# Side-chain replacements in a minibinder against Putative Immunity protein 63

The target was Putative Immunity protein 63 from Marinoscillum.

Target sequence: MTIEEVQNEMRRMAQLIGAKSDQLPTVCRLQGGGRPNINISDDGLLSYEAYERGLQVFCYTFTDLEELMYHTFQHVVPAMASAHAMEMDPSGQDFHKHFLIKKIELMSRIKPEWGQRVEDEYNQAPY

Starting binder sequence: SKERRERKLKLYRKKADIIEKELDKAEKALKTVSSAKEKKILRRQLEYPFYYSDYMTKAAKKAGDDEFADQAERLKNRALRLMQ

In silico complex, binder last:
Amino acid sequence: MTIEEVQNEMRRMAQLIGAKSDQLPTVCRLQGGGRPNINISDDGLLSYEAYERGLQVFCYTFTDLEELMYHTFQHVVPAMASAHAMEMDPSGQDFHKHFLIKKIELMSRIKPEWGQRVEDEYNQAPY
Amino acid sequence: SKERRERKLKLYRKKADIIEKELDKAEKALKTVSSAKEKKILRRQLEYPFYYSDYMTKAAKKAGDDEFADQAERLKNRALRLMQ
């Protein structure tokens, strides 16, 4: 798995939802400041990580590009869905409905099964 | 109008109480669940409390309600901390 393969797939998916490059993680180019970075280890392990002031904020590992991309866009999509929900309901009375519906819709643009997966995971929350 | 603004802030105060209780439940659940998958799902569910609290913070500041803006911002920051 090469840097270019990850970048190309991520960019293709981003175009489907209208996400801009500054809304995406970097790839093997850690910048710090809390900006997410995708890393590819020597043995091909994929990670989604962030550092702030030299300290690790999070690190998630993946063996599969599709799972990495699902996780990546689950981090990209909420800000887009929030912006949409604010525009559709300035009162905020139905914000939660607009937010969830838009998240599902955006993920479905990438892959229909990802929209369904988001809905299923939301319904399966432990609390 | 002033009446519309007051009704909107009353709605936000109700939502803030609900969100605080949701954060309390999520915090307890994060201490109890052992699975990384369950924690990931739970943390993802905190997106709504985070973004709605951010929305309420901005609306309260625009309305000049500094006390509620501080309350909403504390909820936003708490949600962010639990998501990490």

All structures and changes in binding were predicted computationally, not measured in the laboratory.

## Round 1

Binder tyrosine 51, which lay against target Pro78, Ala79, Ser82 and Phe99, was changed to phenylalanine. When introduced into the starting design, the first template, this replacement was predicted to impair binding and was dropped. The variant could not be placed reliably on the target. The lost hydroxyl apparently mattered, although the original contacts did not show why.

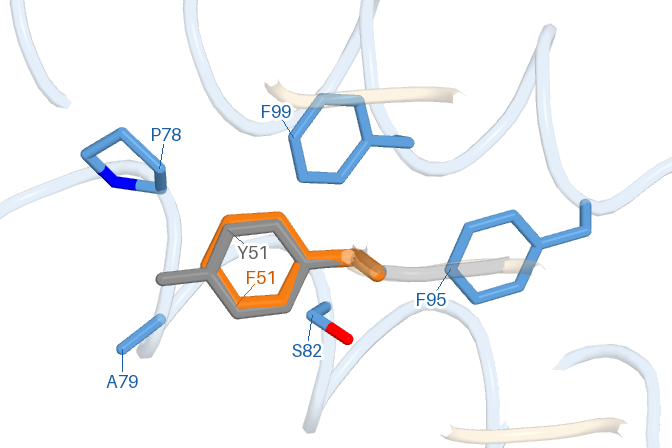
Binder tyrosine 51 (gray) to phenylalanine (orange), overlaid on the template's pose, with target Pro78, Ala79, Ser82 and Phe99 (blue). Only one of the repeated predictions is pictured each time, with dashes for its possible hydrogen bonds; only those that persist from model to model count as bonds in the text.

## Round 2

Binder isoleucine 41, touching target Ala125, was changed to valine, and leucine 42, touching target Pro126 and Tyr127, to methionine. Applied to the template, the pair disfavored predicted binding and was discarded. No dependable complex emerged. A shorter valine or a more flexible methionine may have fitted the target's C-terminal end less closely.

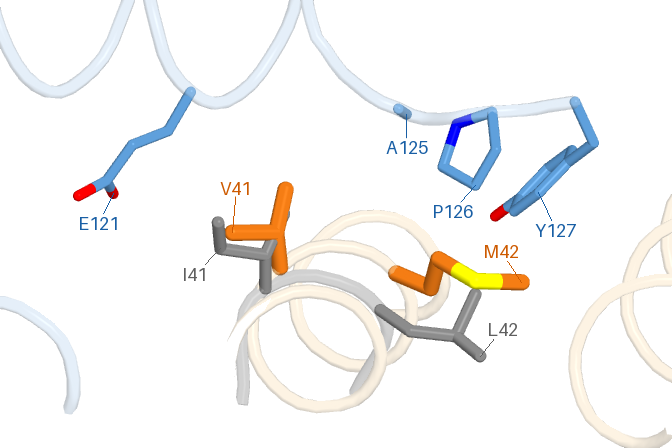
Binder isoleucine 41 to valine and leucine 42 to methionine, with target Ala125, Pro126 and Tyr127.

## Round 3

Binder leucine 11, resting on target Gln93, was changed to methionine, and glutamate 38, which grazed target Pro126, to leucine. With both replacements, engagement was expected to be impaired, and the template was retained. The binding geometry was uncertain, leaving the cause unexplained.

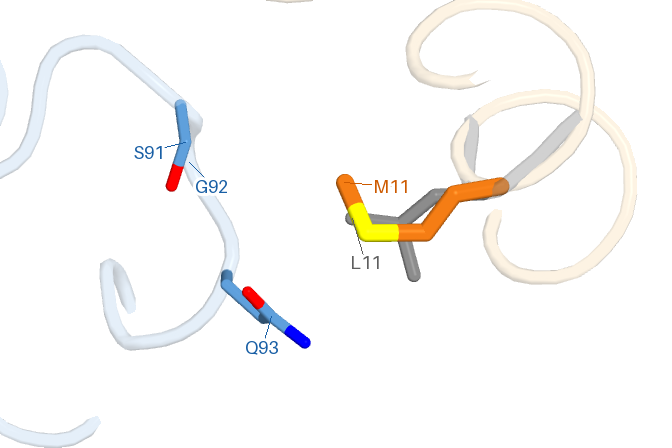
Binder leucine 11 to methionine, overlaid on the template's pose, with target Ser91, Gly92 and Gln93.

## Round 4

This round changed binder tyrosine 51 to leucine, tyrosine 55 to asparagine and glutamine 84 to glutamate. Tyr51 had covered the patch around target Pro78, Tyr55 had touched target Met86 and hydrogen-bonded to the Pro90 backbone, and Gln84 had met target Val57.

Introduced together, the replacements were predicted to impair binding severely and were rejected. No credible arrangement was found. Losing two rings from one face of the binder's second helix plausibly removed much of its packing surface.

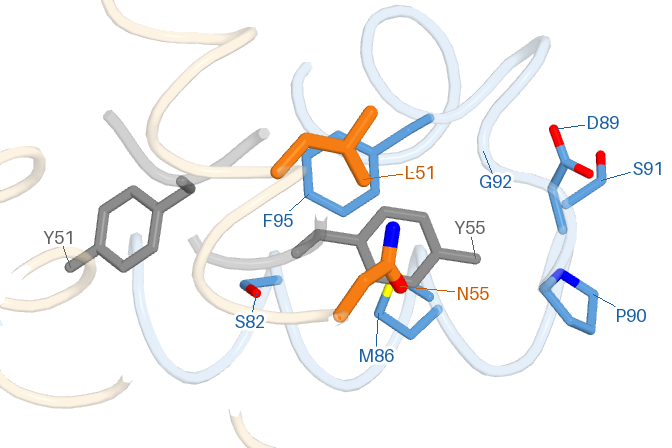
Binder tyrosine 51 to leucine and tyrosine 55 to asparagine, with target Ser82, Met86, Pro90 and Phe95.

## Round 5

Binder arginine 44 was changed to asparagine and tyrosine 52 to methionine. Arg44 had touched target Gln74 and formed a salt bridge with Glu121, while Tyr52 had contacted target Gly92 and Phe95 and hydrogen-bonded to the Gly92 backbone.

On the template, the pair disfavored modelled binding and was set aside. The binder's placement was unresolved. Short, neutral asparagine could not have kept the salt bridge, which may have contributed.

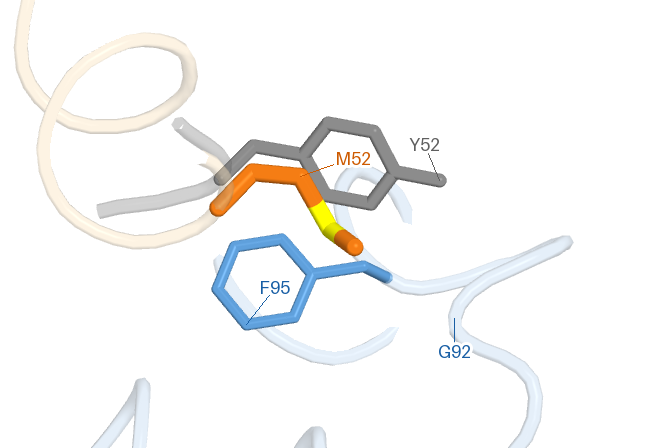
Binder tyrosine 52 to methionine, with target Gly92 and Phe95.

## Round 6

This round changed binder glutamine 45 to lysine, tyrosine 51 to tryptophan and tyrosine 52 to methionine. Gln45 had rested on target Tyr122 and Ala125, Tyr51 on the target's Pro78 patch, and Tyr52 on target Gly92 and Phe95.

With all three, engagement was expected to be roughly preserved, and the template stood. Lys45 kept its predecessor's contacts and added target Tyr127, including a backbone hydrogen bond. Trp51 covered the same patch, while Met52 lost target Gly92 and lay against Met86 and Phe95. Gains and losses may have cancelled.

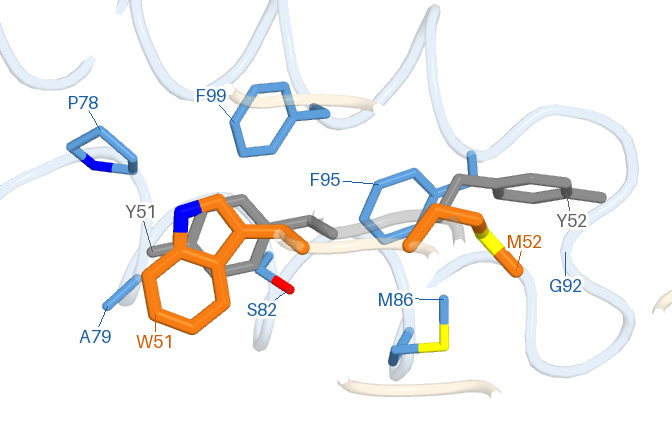
Binder tyrosine 51 to tryptophan and tyrosine 52 to methionine, with target Pro78, Met86, Phe95 and Phe99.

## Round 7

The replacements were binder isoleucine 41 to methionine, glutamine 45 to phenylalanine and tyrosine 51 to methionine. On the target, the first had touched Ala125, the second Tyr122 and Ala125, and the third the Pro78 patch.

In this binder, the set was predicted to impair binding greatly and was not kept. No trustworthy complex resulted. As in round 4, removing the ring at position 51 was a plausible cause, but it was not tested alone.

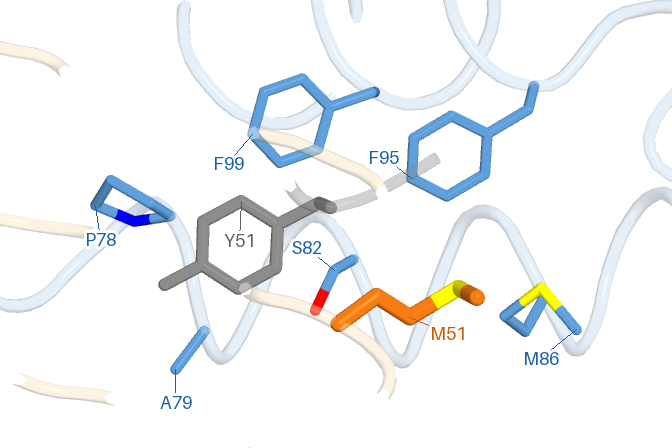
Binder tyrosine 51 to methionine, with target Pro78, Ala79, Ser82 and Phe99.

## Round 8

Binder tyrosine 52, which contacted target Gly92 and Phe95, was changed to methionine alone. This replacement favored predicted binding, and the variant became the template.

Met52 kept target Phe95 but gave up Gly92 and its hydrogen bond, while binder Ile41 gained a contact with target Glu121. A flexible, nonpolar side chain may have settled against the phenyl ring more easily than tyrosine. By comparison, the loss in round 5 pointed to asparagine at binder position 44.

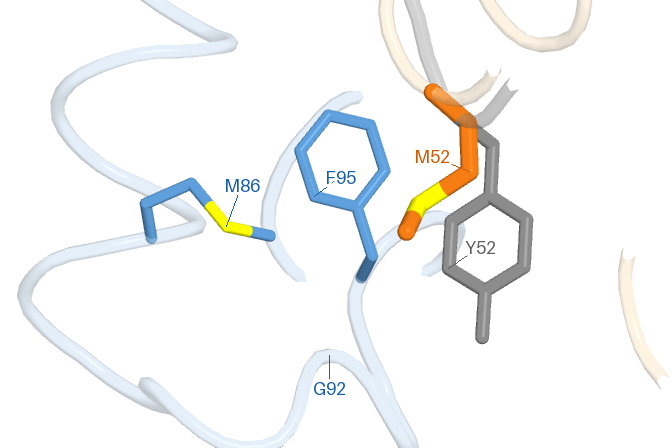
Binder tyrosine 52 to methionine, with target Met86, Gly92 and Phe95.

## Round 9

Binder tyrosine 51, now touching target Phe95 as well as the Pro78 patch, was changed to tryptophan. With this replacement, engagement was expected to be strongly impaired, and tyrosine was retained. No reliable binding mode was obtained. The larger ring may have crowded the interface, a cost that binder Lys45 apparently eased in the otherwise identical variant of round 6.

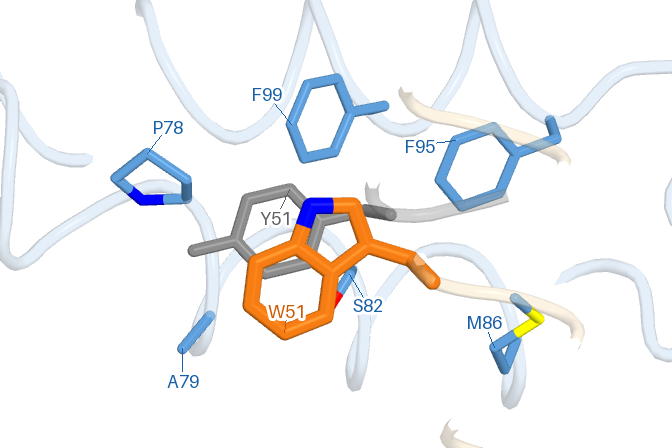
Binder tyrosine 51 to tryptophan, with target Pro78, Ser82, Phe95 and Phe99.

## Round 10

Binder leucine 42, against target Pro126 and Tyr127, and tyrosine 51, against the target's Pro78 patch and Phe95, were both changed to tryptophan. Introduced together, they impaired computed binding and were not adopted.

The binder shifted, with Trp51 keeping the tyrosine's contacts and Trp42 finding no consistent partner. Binder Lys15 moved its backbone hydrogen bond from target Gly92 to Ser91, and binder Leu11 left target Gln93. The shift may have accommodated Trp51 at the expense of packing elsewhere.

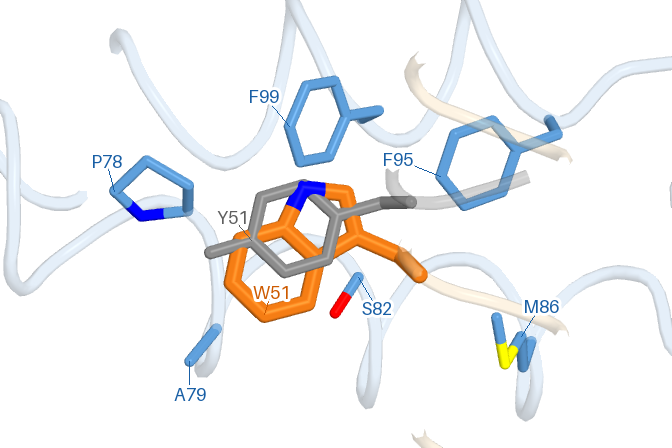
Binder tyrosine 51 to tryptophan, with target Pro78, Met86, Phe95 and Phe99.

## Round 11

Binder arginine 44, by now touching only target Gln74, was changed to histidine, and tyrosine 48, against target Phe95, His96 and Phe99, to phenylalanine. Applied to the template, the pair favored predicted binding and was carried forward.

His44 kept target Gln74, and Phe48 kept target Phe95 and His96. Binder Tyr12 gained a hydrogen bond to the target's Pro90 backbone, while binder Leu11 lost target Gln93. Smaller side chains may have let the binder seat better, though neither replacement was isolated.

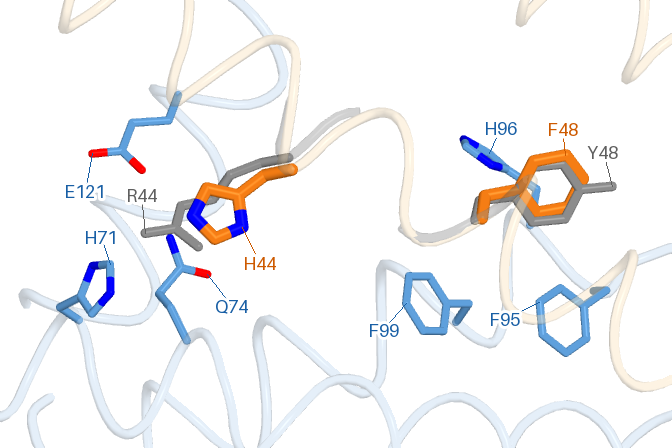
Binder tyrosine 48 to phenylalanine and arginine 44 to histidine, with target Gln74, Phe95, His96 and Phe99.

## Round 12

In the new template, binder tyrosine 51, still on the target's Pro78 patch and Phe95, was changed to tryptophan. Engagement was expected to fall sharply, and the replacement was dropped. The complex was poorly defined, suggesting that His44 and Phe48 had not made enough room for the larger ring.

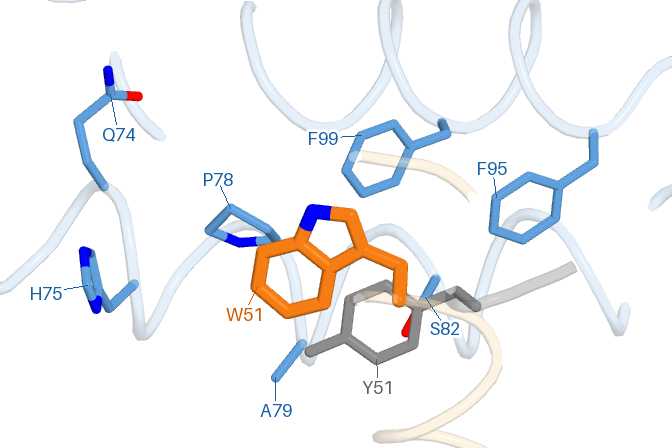
Binder tyrosine 51 to tryptophan, with target Pro78, Ala79, Phe95 and Phe99.

## Round 13

Binder glutamine 45 and glutamate 47 were both changed to arginine. Gln45 had touched target Tyr122 and Ala125, hydrogen-bonding to the former's backbone. Glu47 had contacted target Pro78 and Phe99 and formed a salt bridge with Lys103.

When introduced, the pair was predicted to impair binding severely and was rejected. The binder had no well-supported position. Arginine at 47 probably turned attraction to target Lys103 into repulsion, although Arg45 may also have contributed.

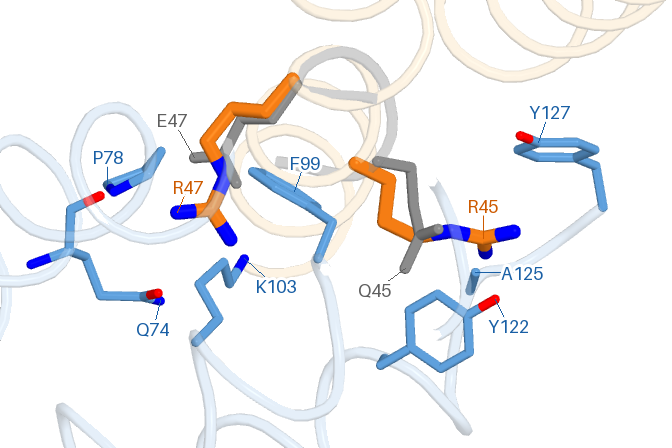
Binder glutamine 45 and glutamate 47 to arginine, overlaid on the template's pose, with target Phe99, Lys103, Tyr122 and Ala125.

## Round 14

Binder lysine 25, against target Tyr127, was changed to tyrosine, and alanine 26, which brushed the same residue, to glycine. On the template, the pair disfavored modelled binding and was discarded.

Tyr25 still met target Tyr127, but Gly26 made no lasting contact. Binder Met52 gained target Met86, while binder Lys15 and Tyr55 lost packing against target Gln93 and Phe95, respectively. Glycine, a poor helix former, may have loosened the binder's first helix.

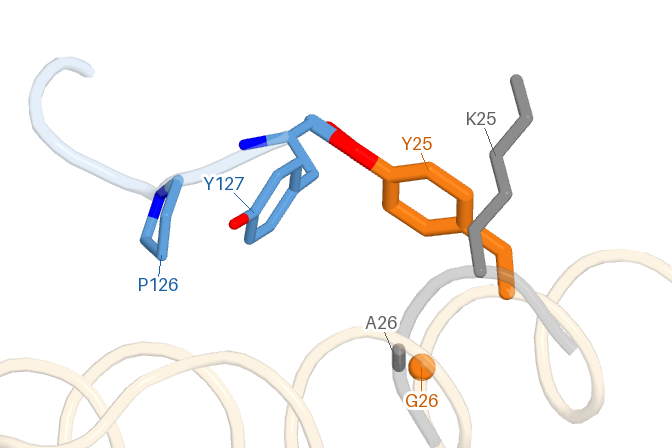
Binder lysine 25 to tyrosine and alanine 26 to glycine, with target Pro126 and Tyr127.

## Round 15

This round changed binder lysine 15 to arginine, phenylalanine 48 to alanine and tyrosine 51 to tryptophan. Lys15 had hydrogen-bonded to the backbone of target Gly92 and Gln93, Phe48 had touched target Phe95 and His96, and Tyr51 had covered the target's Pro78 patch and Phe95.

With all three, engagement was expected to be greatly enhanced, and the variant became the template. Arg15 hydrogen-bonded to the target's Ser91 backbone and touched Gly92, Ala48 kept target Phe95, and Trp51 covered the Pro78 patch. The binder shifted, bringing its Lys8 and Leu11 onto target Pro90 and its Tyr12 onto target Met86. Tyr12 lost its hydrogen bond, and binder Lys25 left target Tyr127.

Shrinking position 48, one helical turn from 51, plausibly made room for tryptophan, but the three contributions were not separated.

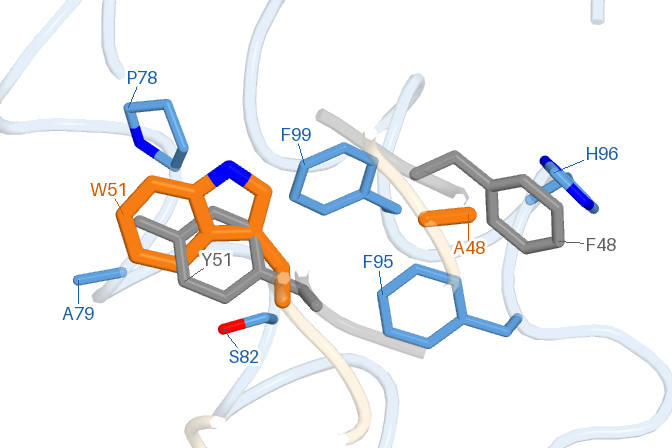
Binder tyrosine 51 to tryptophan and phenylalanine 48 to alanine, with target Pro78, Phe95, His96 and Phe99.

## Round 16

Binder lysine 8, against target Pro90, was changed to tyrosine, and aspartate 17, which had no regular target partner, to lysine. Introduced together, they had essentially no effect on predicted binding, and the template was kept. Tyr8 also rested on target Pro90 and Lys17 stayed unengaged, so neither appeared to add anything.

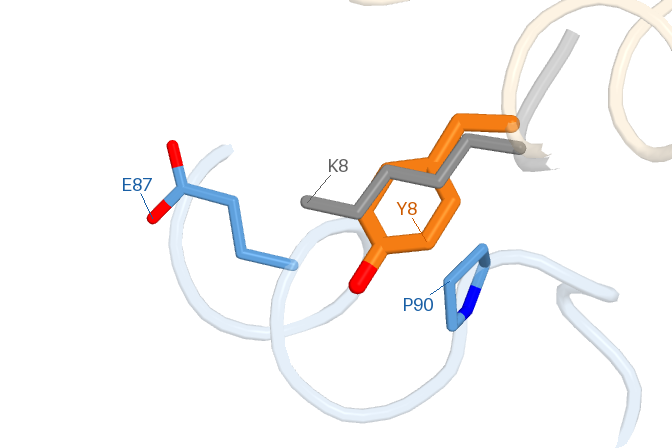
Binder lysine 8 to tyrosine, with target Glu87 and Pro90.

## Final design and target preferences

The best design came from round 15 and was predicted to bind far better than the start. It carried lysine 15 to arginine, arginine 44 to histidine, tyrosine 48 to alanine, tyrosine 51 to tryptophan and tyrosine 52 to methionine.

Final binder sequence: SKERRERKLKLYRKRADIIEKELDKAEKALKTVSSAKEKKILRHQLEAPFWMSDYMTKAAKKAGDDEFADQAERLKNRALRLMQ

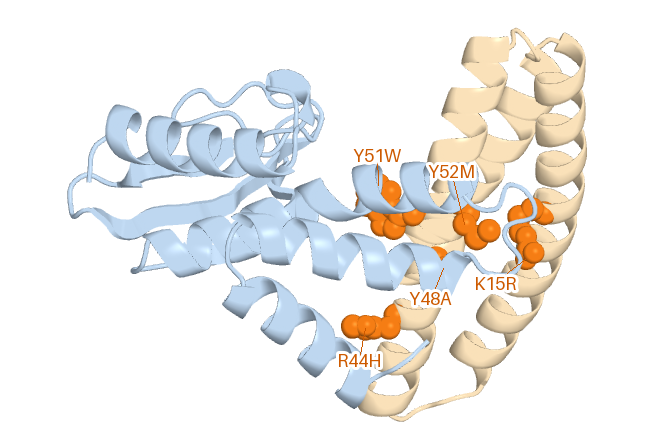
The final complex, with the target in pale blue, the binder in pale orange and side chains differing from the start as orange spheres.

The predictions favored an aromatic residue at binder position 51, over target Pro78, Ala79, Ser82 and Phe99, and flexible, nonpolar methionine at 52, against target Met86, Gly92 and Phe95. Tryptophan at 51 brought a gain only alongside Ala48 and Arg15. Around this core, the favored binder kept acidic Glu47 paired with target Lys103, and aromatic Tyr55 lying on target Ala83 and Met86 and hydrogen-bonding to Glu87. Its Lys8, Leu11, Tyr12 and Arg15 held the target loop from Pro90 to Gly92, while its polar His44 and Gln45 met target Tyr127.

The predictions disfavored phenylalanine or tryptophan as lone replacements at binder position 51, and asparagine at 44. With less certainty about the individual causes, they also disfavored combinations that removed the ring at 51, reversed the charge at 47, replaced Leu42 or put glycine into the first helix.